# Interface mutations in a minibinder against a Polynucleobacter hydrolase

The target is a hydrolase from Polynucleobacter.

Target sequence: MNKLLFLDFDGVLHPTHFAGQAPFNRAHLLEKTLERSNIGIVISSSWRFTHSLEKLQKLLPNSISSLVIGVTGSPVIGKHPRYQEIMNFLQSHGSSNWKALDDSYWEFPTPCPELIRCNPNTGISEKQIQELRHWMIA

Starting binder sequence: QEYSFDKNSKLIFKLKDKKGKEFTFETNADSDSDSDSDDFSDDTRQVLRTVKDLFLAGKLDSVTITVKGKNKKLLERVAAAFEYRMTLKFIQ

Predicted complex (target, then binder):
């Protein structure tokens, strides 16, 4: 069974408010963890609405973009919309071994063991990297 | 003359999608950390993100944002957070 990582951009690969900073300035923290991994990455970011998959892959480092298998679908309105978008993708692909890197607290149920929450003010940090590594080895 | 009885400001978001369905979210306007902070609360940031997603996906008809409390500066901060062409209604 393949592991799937649902990857948000804003609040993960860079702070949510990154004006004056380079986008994806924290992507390098994720690269070493993903090197030589066999997980699939699904882009869950709102950037999927304004960029083709090809453009998204060109923006990402090769170590990340080479693992991308798709994007989540249309936005859900209602309770836990990001979680529901992920569930819709999983239903189509038959996987149950997944994690999400995301900074959004209300878009997921409480508790959600599959959510690796990032701080929107900083993006991904070593804490989330260690949680991700733990899951990848298991 | 309008009076505020609550010093803690709240935001009420009323969203209408392209199919006419309406959704309501109420959030605390400021972070719990400091009254001098310009940061939005996590709840507010998450709803603003939902509004953004619906707009970018072409599924948002309108959003009405109501500021409860005496905080004219908060309304200006909310208006400044939107960088996209959309229909906005601001009610104080």
């Amino acid at each position: 069974m393949n592991k799937l990582l649902f990857l948000d951009f804003d609040g993960v690969l860079h702070p949510t408010h990154f004006a004056g900073q380079a986008p994806f300035n924290r992507a390098h923290l994720l690269e070493k963890t993903l090197e030589r991994s066999n997980i699939g990455i699904v882009i869950s970011s709102s950037w999927r609405f304004t960029h083709s998959l090809e453009k998204l892959q060109k923006l990402l480092p090769n170590s990340i973009s080479s693992l991308v298998i798709g994007v989540t679908g249309s936005p859900v309105i209602g309770k836990h919309p990001r979680y529901q978008e992920i569930m819709n993708f999983l239903q189509s692909h038959g996987s149950s071994n997944w994690k999400a890197l995301d900074d959004s607290y209300w878009e997921f149920p409480t508790p959600c063991p599959e959510l690796i929450r990032c701080n929107p003010n900083t993006g991904i940090s070593e804490k989330q990297i260690q949680e991700l590594r733990h899951w990848m080895i298991a | 003359q309008e009076y505020s009885f609550d010093k803690n400001s709240k935001l009420i978001f009323k969203l209408k999608d392209k199919k006419g369905k309406e959704f309501t979210f109420e959030t605390n306007a400021d972070s719990d950390s400091d009254s001098d902070s310009d940061d939005f609360s996590d709840d507010t940031r998450q709803v603003l993100r939902t509004v953004k997603d619906l707009f970018l996906a072409g599924k948002l008809d309108s959003v009405t944002i109501t500021v409860k409390g005496k905080n004219k500066k908060l309304l200006e901060r909310v208006a400044a957070a939107f960088e996209y062409r959309m229909t906005l209604k601001f009610i104080q």

All structures and binding effects are computed rather than measured, and may be mistaken.

## The binder's first helix and neighboring strand

Modeling V47F/L54V/L56T suggests poorer binding than the starting design, which remains the working design. Before mutation, binder Leu54 rests against target Pro75 and Ile77, Leu56 against target Phe49 and Thr50, and Val47 just reaches target Trp106. Shortening both leucines may weaken this largely nonpolar packing, but the variant cannot be placed reliably on the target, so its new contacts are unknown.

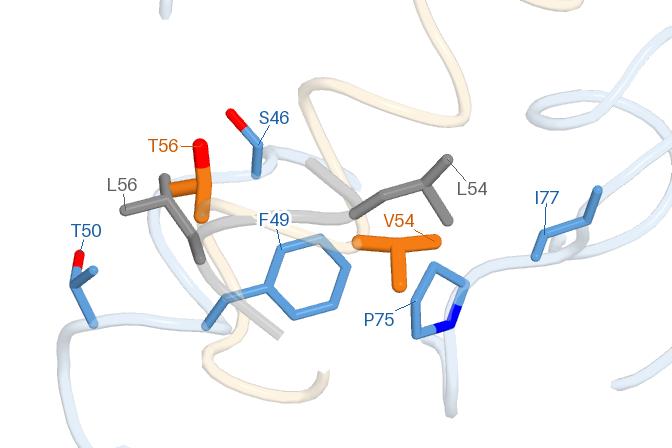
L56T and L54V beside target Phe49, Thr50, Pro75 and Ile77, with old side chains gray, new ones orange and target residues blue. Each close-up shows one of several predicted models, with close polar atoms joined by dashes; the discussion ignores those that don't recur across predictions.

The next variant carries L56Y/A57W/K59I, and in the model it appears to impair binding. At the helix end, binder Leu56 meets target Phe49 and Thr50, Ala57 fits against target Phe49 and Pro75, and the adjoining loop's Lys59 touches that proline. No dependable binding geometry emerges. Two large aromatic rings may crowd this patch, and the mutations are dropped.

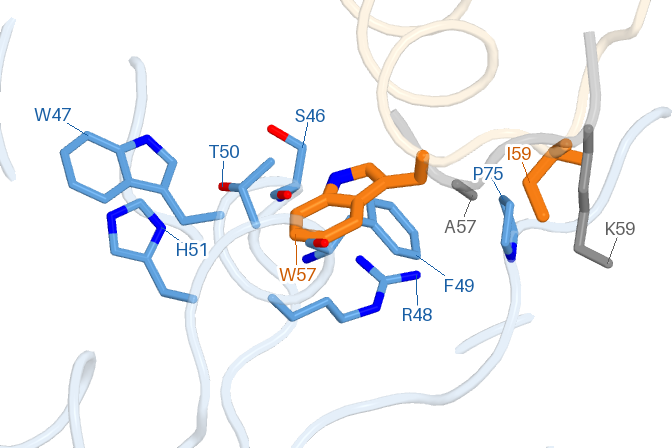
A57W and K59I, laid onto the earlier design's pose, near target Phe49, Thr50 and Pro75.

In the R45W/Q46V/T50K variant, the binder's predicted hold is much weaker. Binder Gln46 originally lies against target Trp106 and hydrogen-bonds to its backbone, while Arg45 grazes target Pro120 and Asn121, and binder Thr50 grazes target Pro81. A valine side chain cannot make that hydrogen bond, and the other mutations add bulk or charge. The variant's placement is uncertain, and no single cause can be assigned.

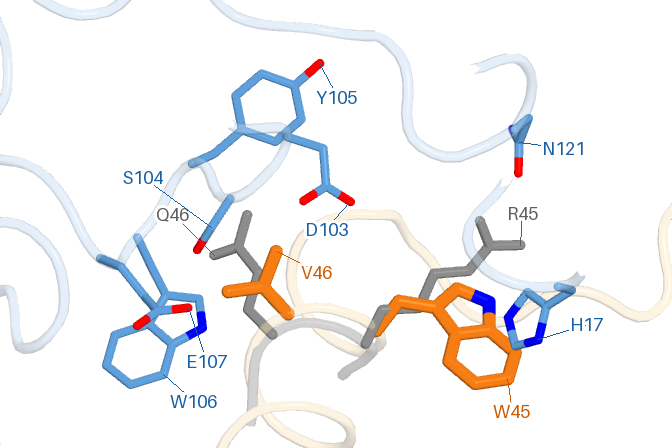
Q46V and R45W, laid onto the earlier design's pose, near target Tyr105, Trp106 and Asn121.

For F23M/R45K/L54D, the computed verdict is strongly destabilizing for binding. Binder Phe23, on the second strand, shares target Ile77 with binder Leu54, which also covers target Pro75. Binder Arg45 makes only marginal contact. Although the model settles on no clear arrangement, a plausible liability is Asp54, whose charge would be costly to bury against nonpolar side chains.

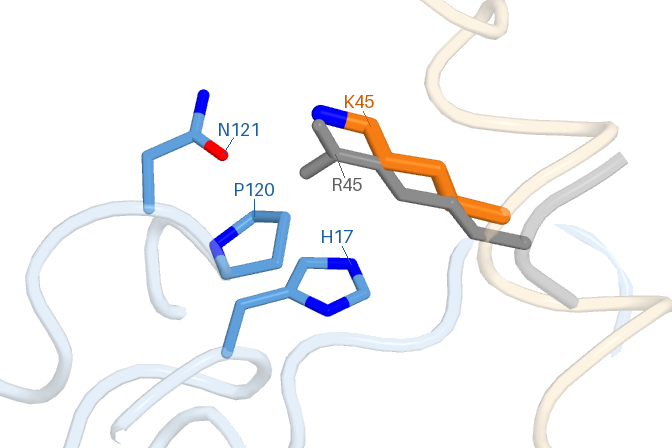
R45K, laid onto the earlier design's pose, near target His17, Pro120 and Asn121.

Modeling F25L/D42E/Q46S suggests essentially unchanged binding. Binder position 42 trades contact with target Tyr105 for a salt bridge to target Arg117. Binder Ser46 still touches target Trp106 but lacks the glutamine's hydrogen bond, and position 25 has no persistent contact either way. Elsewhere, binder Asp53 gains a hydrogen bond to target Ser46, and binder Lys52 loses its salt bridge to target Asp10. Gains and losses may cancel, and the starting design is retained.

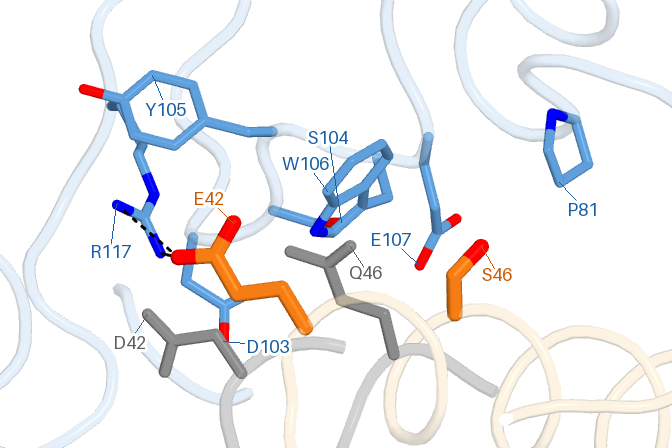
Q46S and D42E beside target Tyr105, Trp106 and Arg117.

With F23L/R45W/L56Q, the modeled effect is a severe impairment of binding. The mutations remove the binder's aromatic ring from target Ile77, put a bulky indole where arginine skims target Pro120 and Asn121, and replace the leucine on target Phe49 and Thr50 with a polar amide. Poorer nonpolar packing could contribute, but there is no trustworthy complex to confirm it.

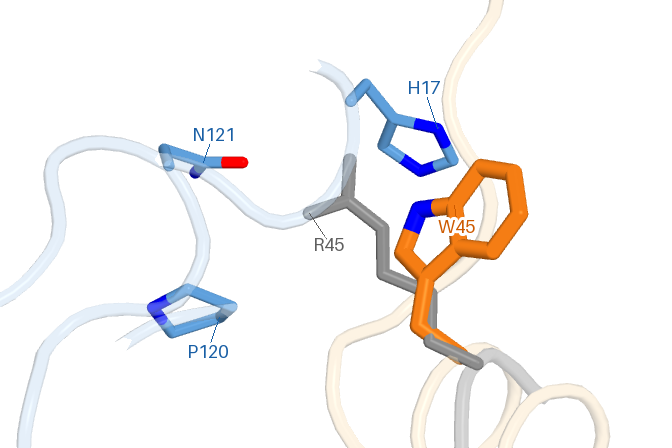
R45W, laid onto the earlier design's pose, with target His17, Pro120 and Asn121.

## Around target Trp106 and Glu107

In the D43E/Q46S/Y84G variant, the predicted hold is much stronger, and this becomes the working design. Binder Glu43 lies against target Trp106, which the shorter aspartate only brushes. Binder Ser46 gives up the backbone hydrogen bond but contacts both target Trp106 and Glu107. Binder loop position 84 has no lasting target contact before or after.

Other helix contacts change too. Binder Arg49 now presses against target Arg82, binder Thr50 meets target Ile77, and binder Asp53 hydrogen-bonds to target Ser46. Binder Asp42 loses its packing with target Tyr105, and the salt bridges from binder Lys52 and Asp53 to target Asp10 and Arg82, respectively, disappear. A small residue at 46 may let the helix seat better, but Q46S also occurs in the earlier neutral variant, so it cannot take the credit alone.

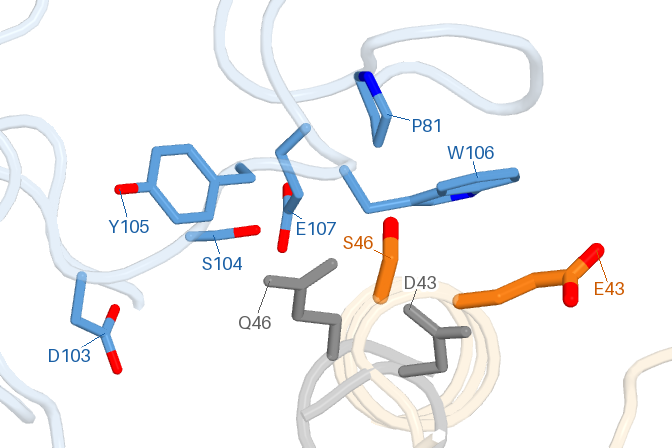
Q46S and D43E beside target Pro81, Trp106 and Glu107.

For E43Y/S46T/L54I, the computed verdict is destabilizing relative to the new working design. Binder Tyr43 stays on target Trp106, Thr46 adds target Pro81 to the serine's contacts, and Ile54 keeps target Pro75 and Ile77. Binder Asp42 gains packing with target Tyr105 and Trp106, while binder Arg49 loses it with target Arg82. These contacts do not readily explain the decline, and the variant is set aside.

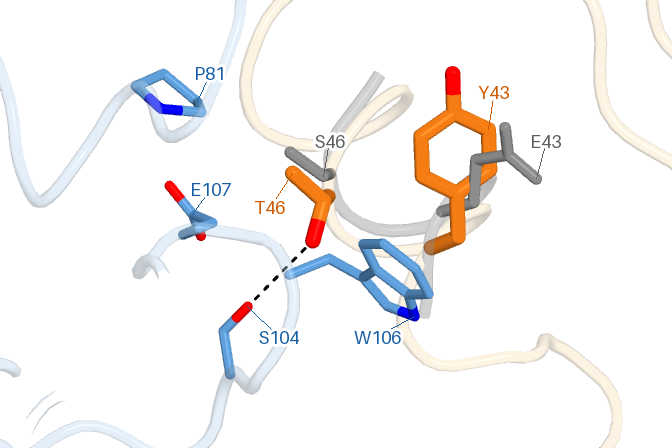
S46T and E43Y beside target Pro81, Trp106 and Glu107.

Modeling F25M/E43V/R49N suggests far poorer binding. In the working design, binder Phe25 touches target Ile77, Glu43 touches target Trp106, and Arg49 forms salt bridges with target Asp8, Asp102, Asp103 and Glu107. A short, neutral asparagine cannot replace arginine in this acidic cluster. That is a likely cause, although the mutation is not isolated and the variant's position on the target is unresolved.

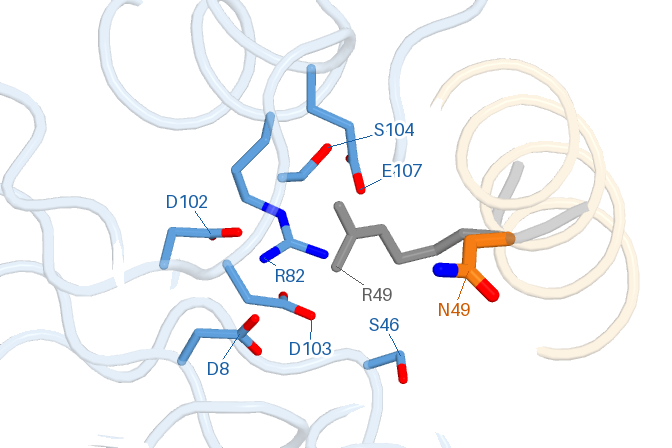
R49N with target Asp8, Asp102, Asp103 and Glu107.

## The patch at target Phe49, Pro75 and Ile77

The modeled change here is F23Y/F25L/L88V, which appears to leave binding about the same. Binder Tyr23 preserves the ring contact with target Ile77, while Leu25 only grazes that residue. Binder position 88, on the fourth strand, makes no steady contact in either form, and binder Lys59 loses a hydrogen bond to target Ser74. Full contact from position 25 seems dispensable in this setting, but the variant is not carried forward.

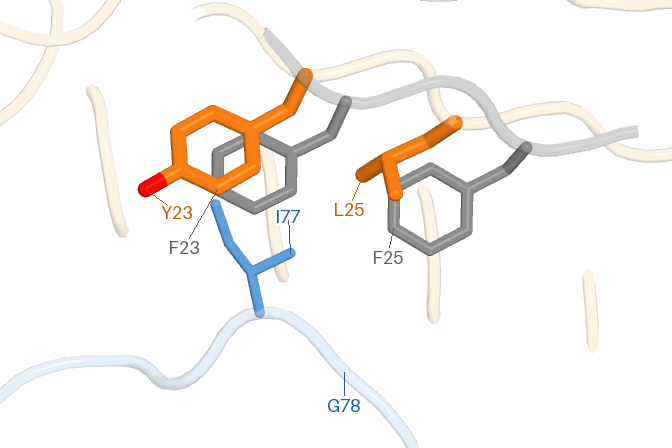
F23Y and F25L beside target Ile77 and Gly78.

In the E43L/D53Y/L54V variant, the expected hold is much weaker. Binder Asp53 ordinarily hydrogen-bonds to target Ser46 and fits against target Phe49 and Pro75, a space that may not accommodate tyrosine. The other mutations alter the side chain on target Trp106 and shorten the one on target Pro75 and Ile77. Without a reliable bound structure, the steric explanation is tentative.

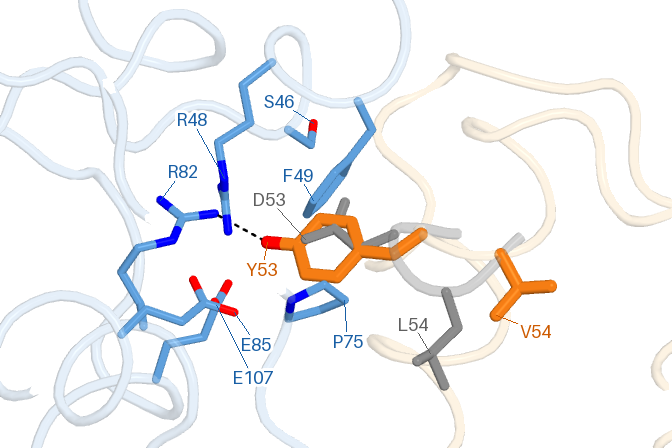
D53Y and L54V with target Ser46, Phe49, Pro75 and Arg82.

The combination D42Y/R45E/A57V is predicted to destabilize binding. Binder Tyr42 leans on target Tyr105, which the aspartate only skims, and Glu45 loses the arginine's faint contact with target Pro120. Binder Val57 meets target Phe49 and Pro75 as alanine does. Binder Phe25 gains target Gly78, while binder Arg49 loses its packing against target Arg82. The charge reversal or the bulkier valine may unsettle the helix, but the contacts identify no clear cause.

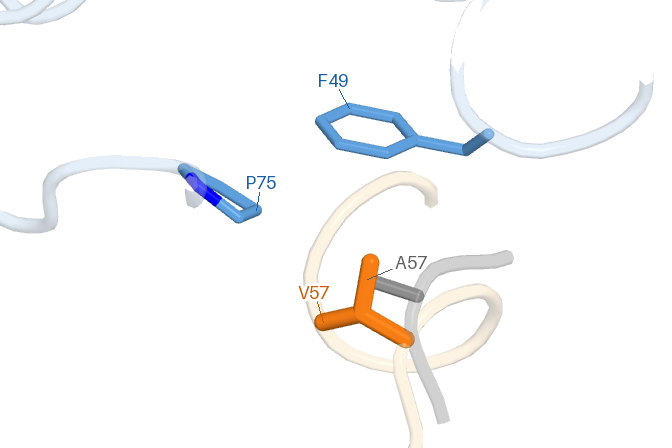
A57V beside target Phe49 and Pro75.

## The helix's polar contacts and flanking residues

Modeling D38L/D42E/K59Q suggests better binding, and all three mutations enter the working design. Whereas binder Asp42 hardly reaches the target, Glu42 hydrogen-bonds to the backbone of target Tyr105 and Trp106 and forms a salt bridge with target Arg117. In the binder's loops, position 38 remains without steady contact, and Gln59 exchanges the lysine's hydrogen bond to target Ser74 for light contact with target Ser74 and Pro75.

Glutamate's extra methylene plausibly brings its carboxylate within reach of these partners, though D42E is never tested alone. In the earlier neutral variant containing it, the salt bridge forms without the backbone hydrogen bonds, so its value may depend on the surrounding sequence.

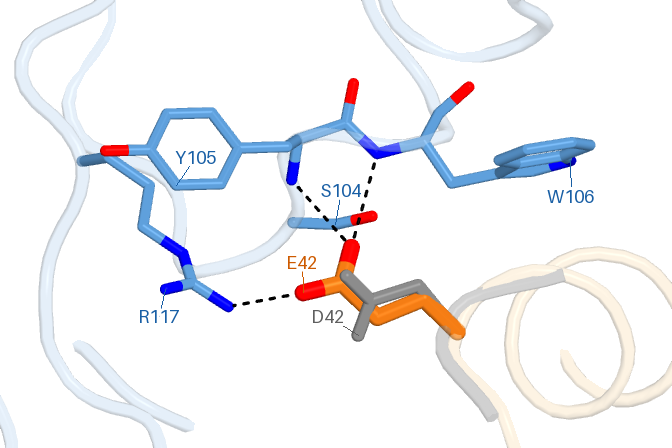
D42E beside target Tyr105, Trp106 and Arg117.

When F23S/S46D/A57G is modeled, it appears to impair binding greatly. Binder Ser23 scarcely reaches target Ile77, and Gly57 replaces alanine's packing with glancing contact at target Phe49 and Thr50. The binder shifts, and its Asp46 hydrogen-bonds to target Ser104 and the backbone of target Tyr105 and Trp106. Binder Val47 and Thr50 move onto that tryptophan and binder Arg49 hydrogen-bonds to target Thr16, but binder Phe25 leaves target Ile77. The new contacts apparently fail to compensate for the lost nonpolar packing.

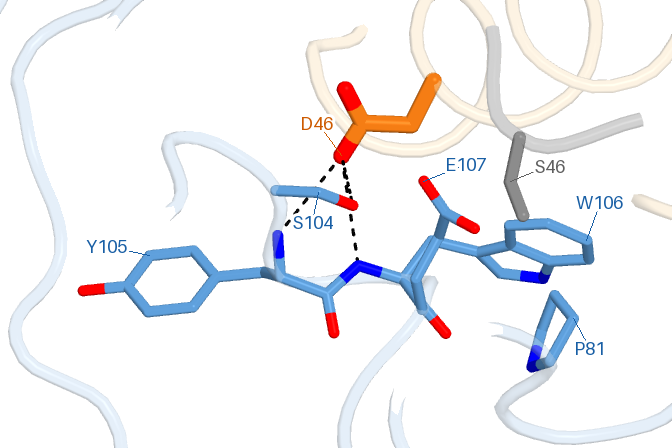
S46D beside target Ser104, Tyr105 and Trp106.

In the F23I/D39N/K52E variant, the computed hold is much weaker. Binder Ile23 retains target Ile77, while Asn39 loses a faint contact with target His17, and Glu52 loses the lysine's light contacts with target Asp10 and Ser46. Such small contact changes do not account for so large an effect. Repulsion between binder Glu52 and target Asp10 is one possibility, and loss of the ring at 23 is another.

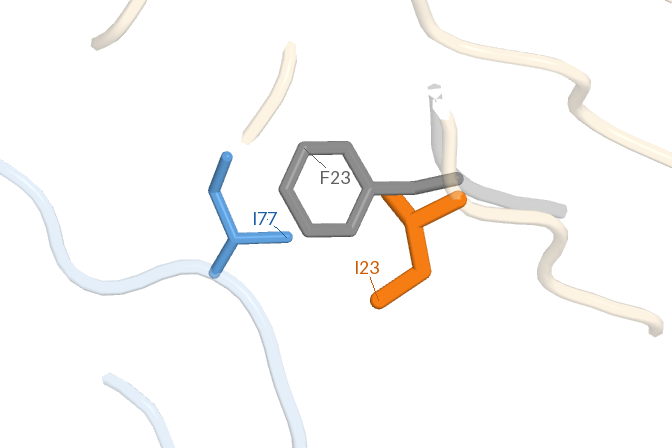
F23I beside target Ile77.

For F23V/R49W/Q59H, the predicted verdict is strongly destabilizing. In the working design, binder Arg49 forms a salt bridge with target Glu107 despite lying near target Arg82. Tryptophan removes that charge and adds a rigid ring. Binder Val23 also offers less surface to target Ile77, while His59 replaces a marginal contact residue. The model cannot position this variant with confidence, so these explanations remain inferences.

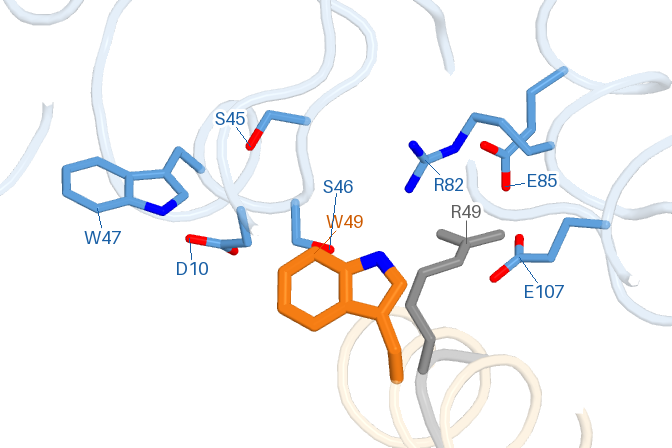
R49W, laid onto the earlier design's pose, near target Arg82, Glu85 and Glu107.

## The interface as a whole

The best design carries D38L/D42E/D43E/Q46S/K59Q/Y84G. It is predicted to bind far better than the starting design, with moderate confidence in the modeled interface.

Final binder sequence: QEYSFDKNSKLIFKLKDKKGKEFTFETNADSDSDSDSLDFSEETRSVLRTVKDLFLAGQLDSVTITVKGKNKKLLERVAAAFEGRMTLKFIQ

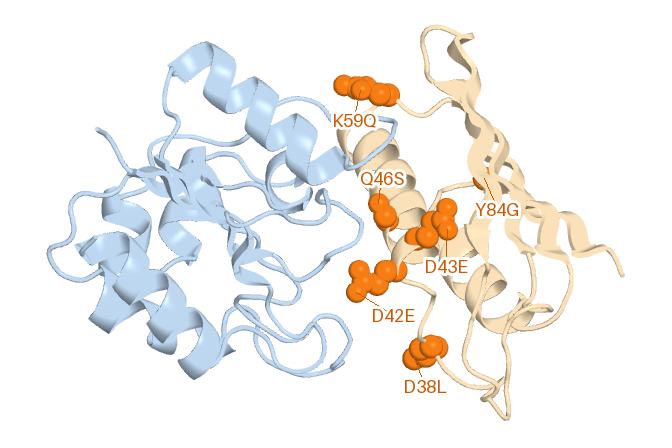
The final complex, with the target pale blue, the binder pale orange and side chains that differ from the start as orange spheres.

The predictions favor a helix with glutamate at 42, long enough to reach target Arg117 and the backbone of target Tyr105 and Trp106, together with glutamate at 43 and a small serine at 46 against that tryptophan. They also favor keeping binder Arg49 opposite target Glu107 and binder Asp53 hydrogen-bonded to target Ser46. For the nonpolar patch of target Phe49, Pro75 and Ile77, the preferred binder residues are an aromatic at 23, leucines at 54 and 56, and alanine at 57, supported by Thr50 and the more tolerant position 25.

The predictions argue against replacing binder Arg49, reversing the charge at 45 or 52, putting large rings at 53 or 57, or making 23, 54 or 56 smaller or polar at the expense of nonpolar packing. Because every variant combines mutations, each of these positional preferences is an inference.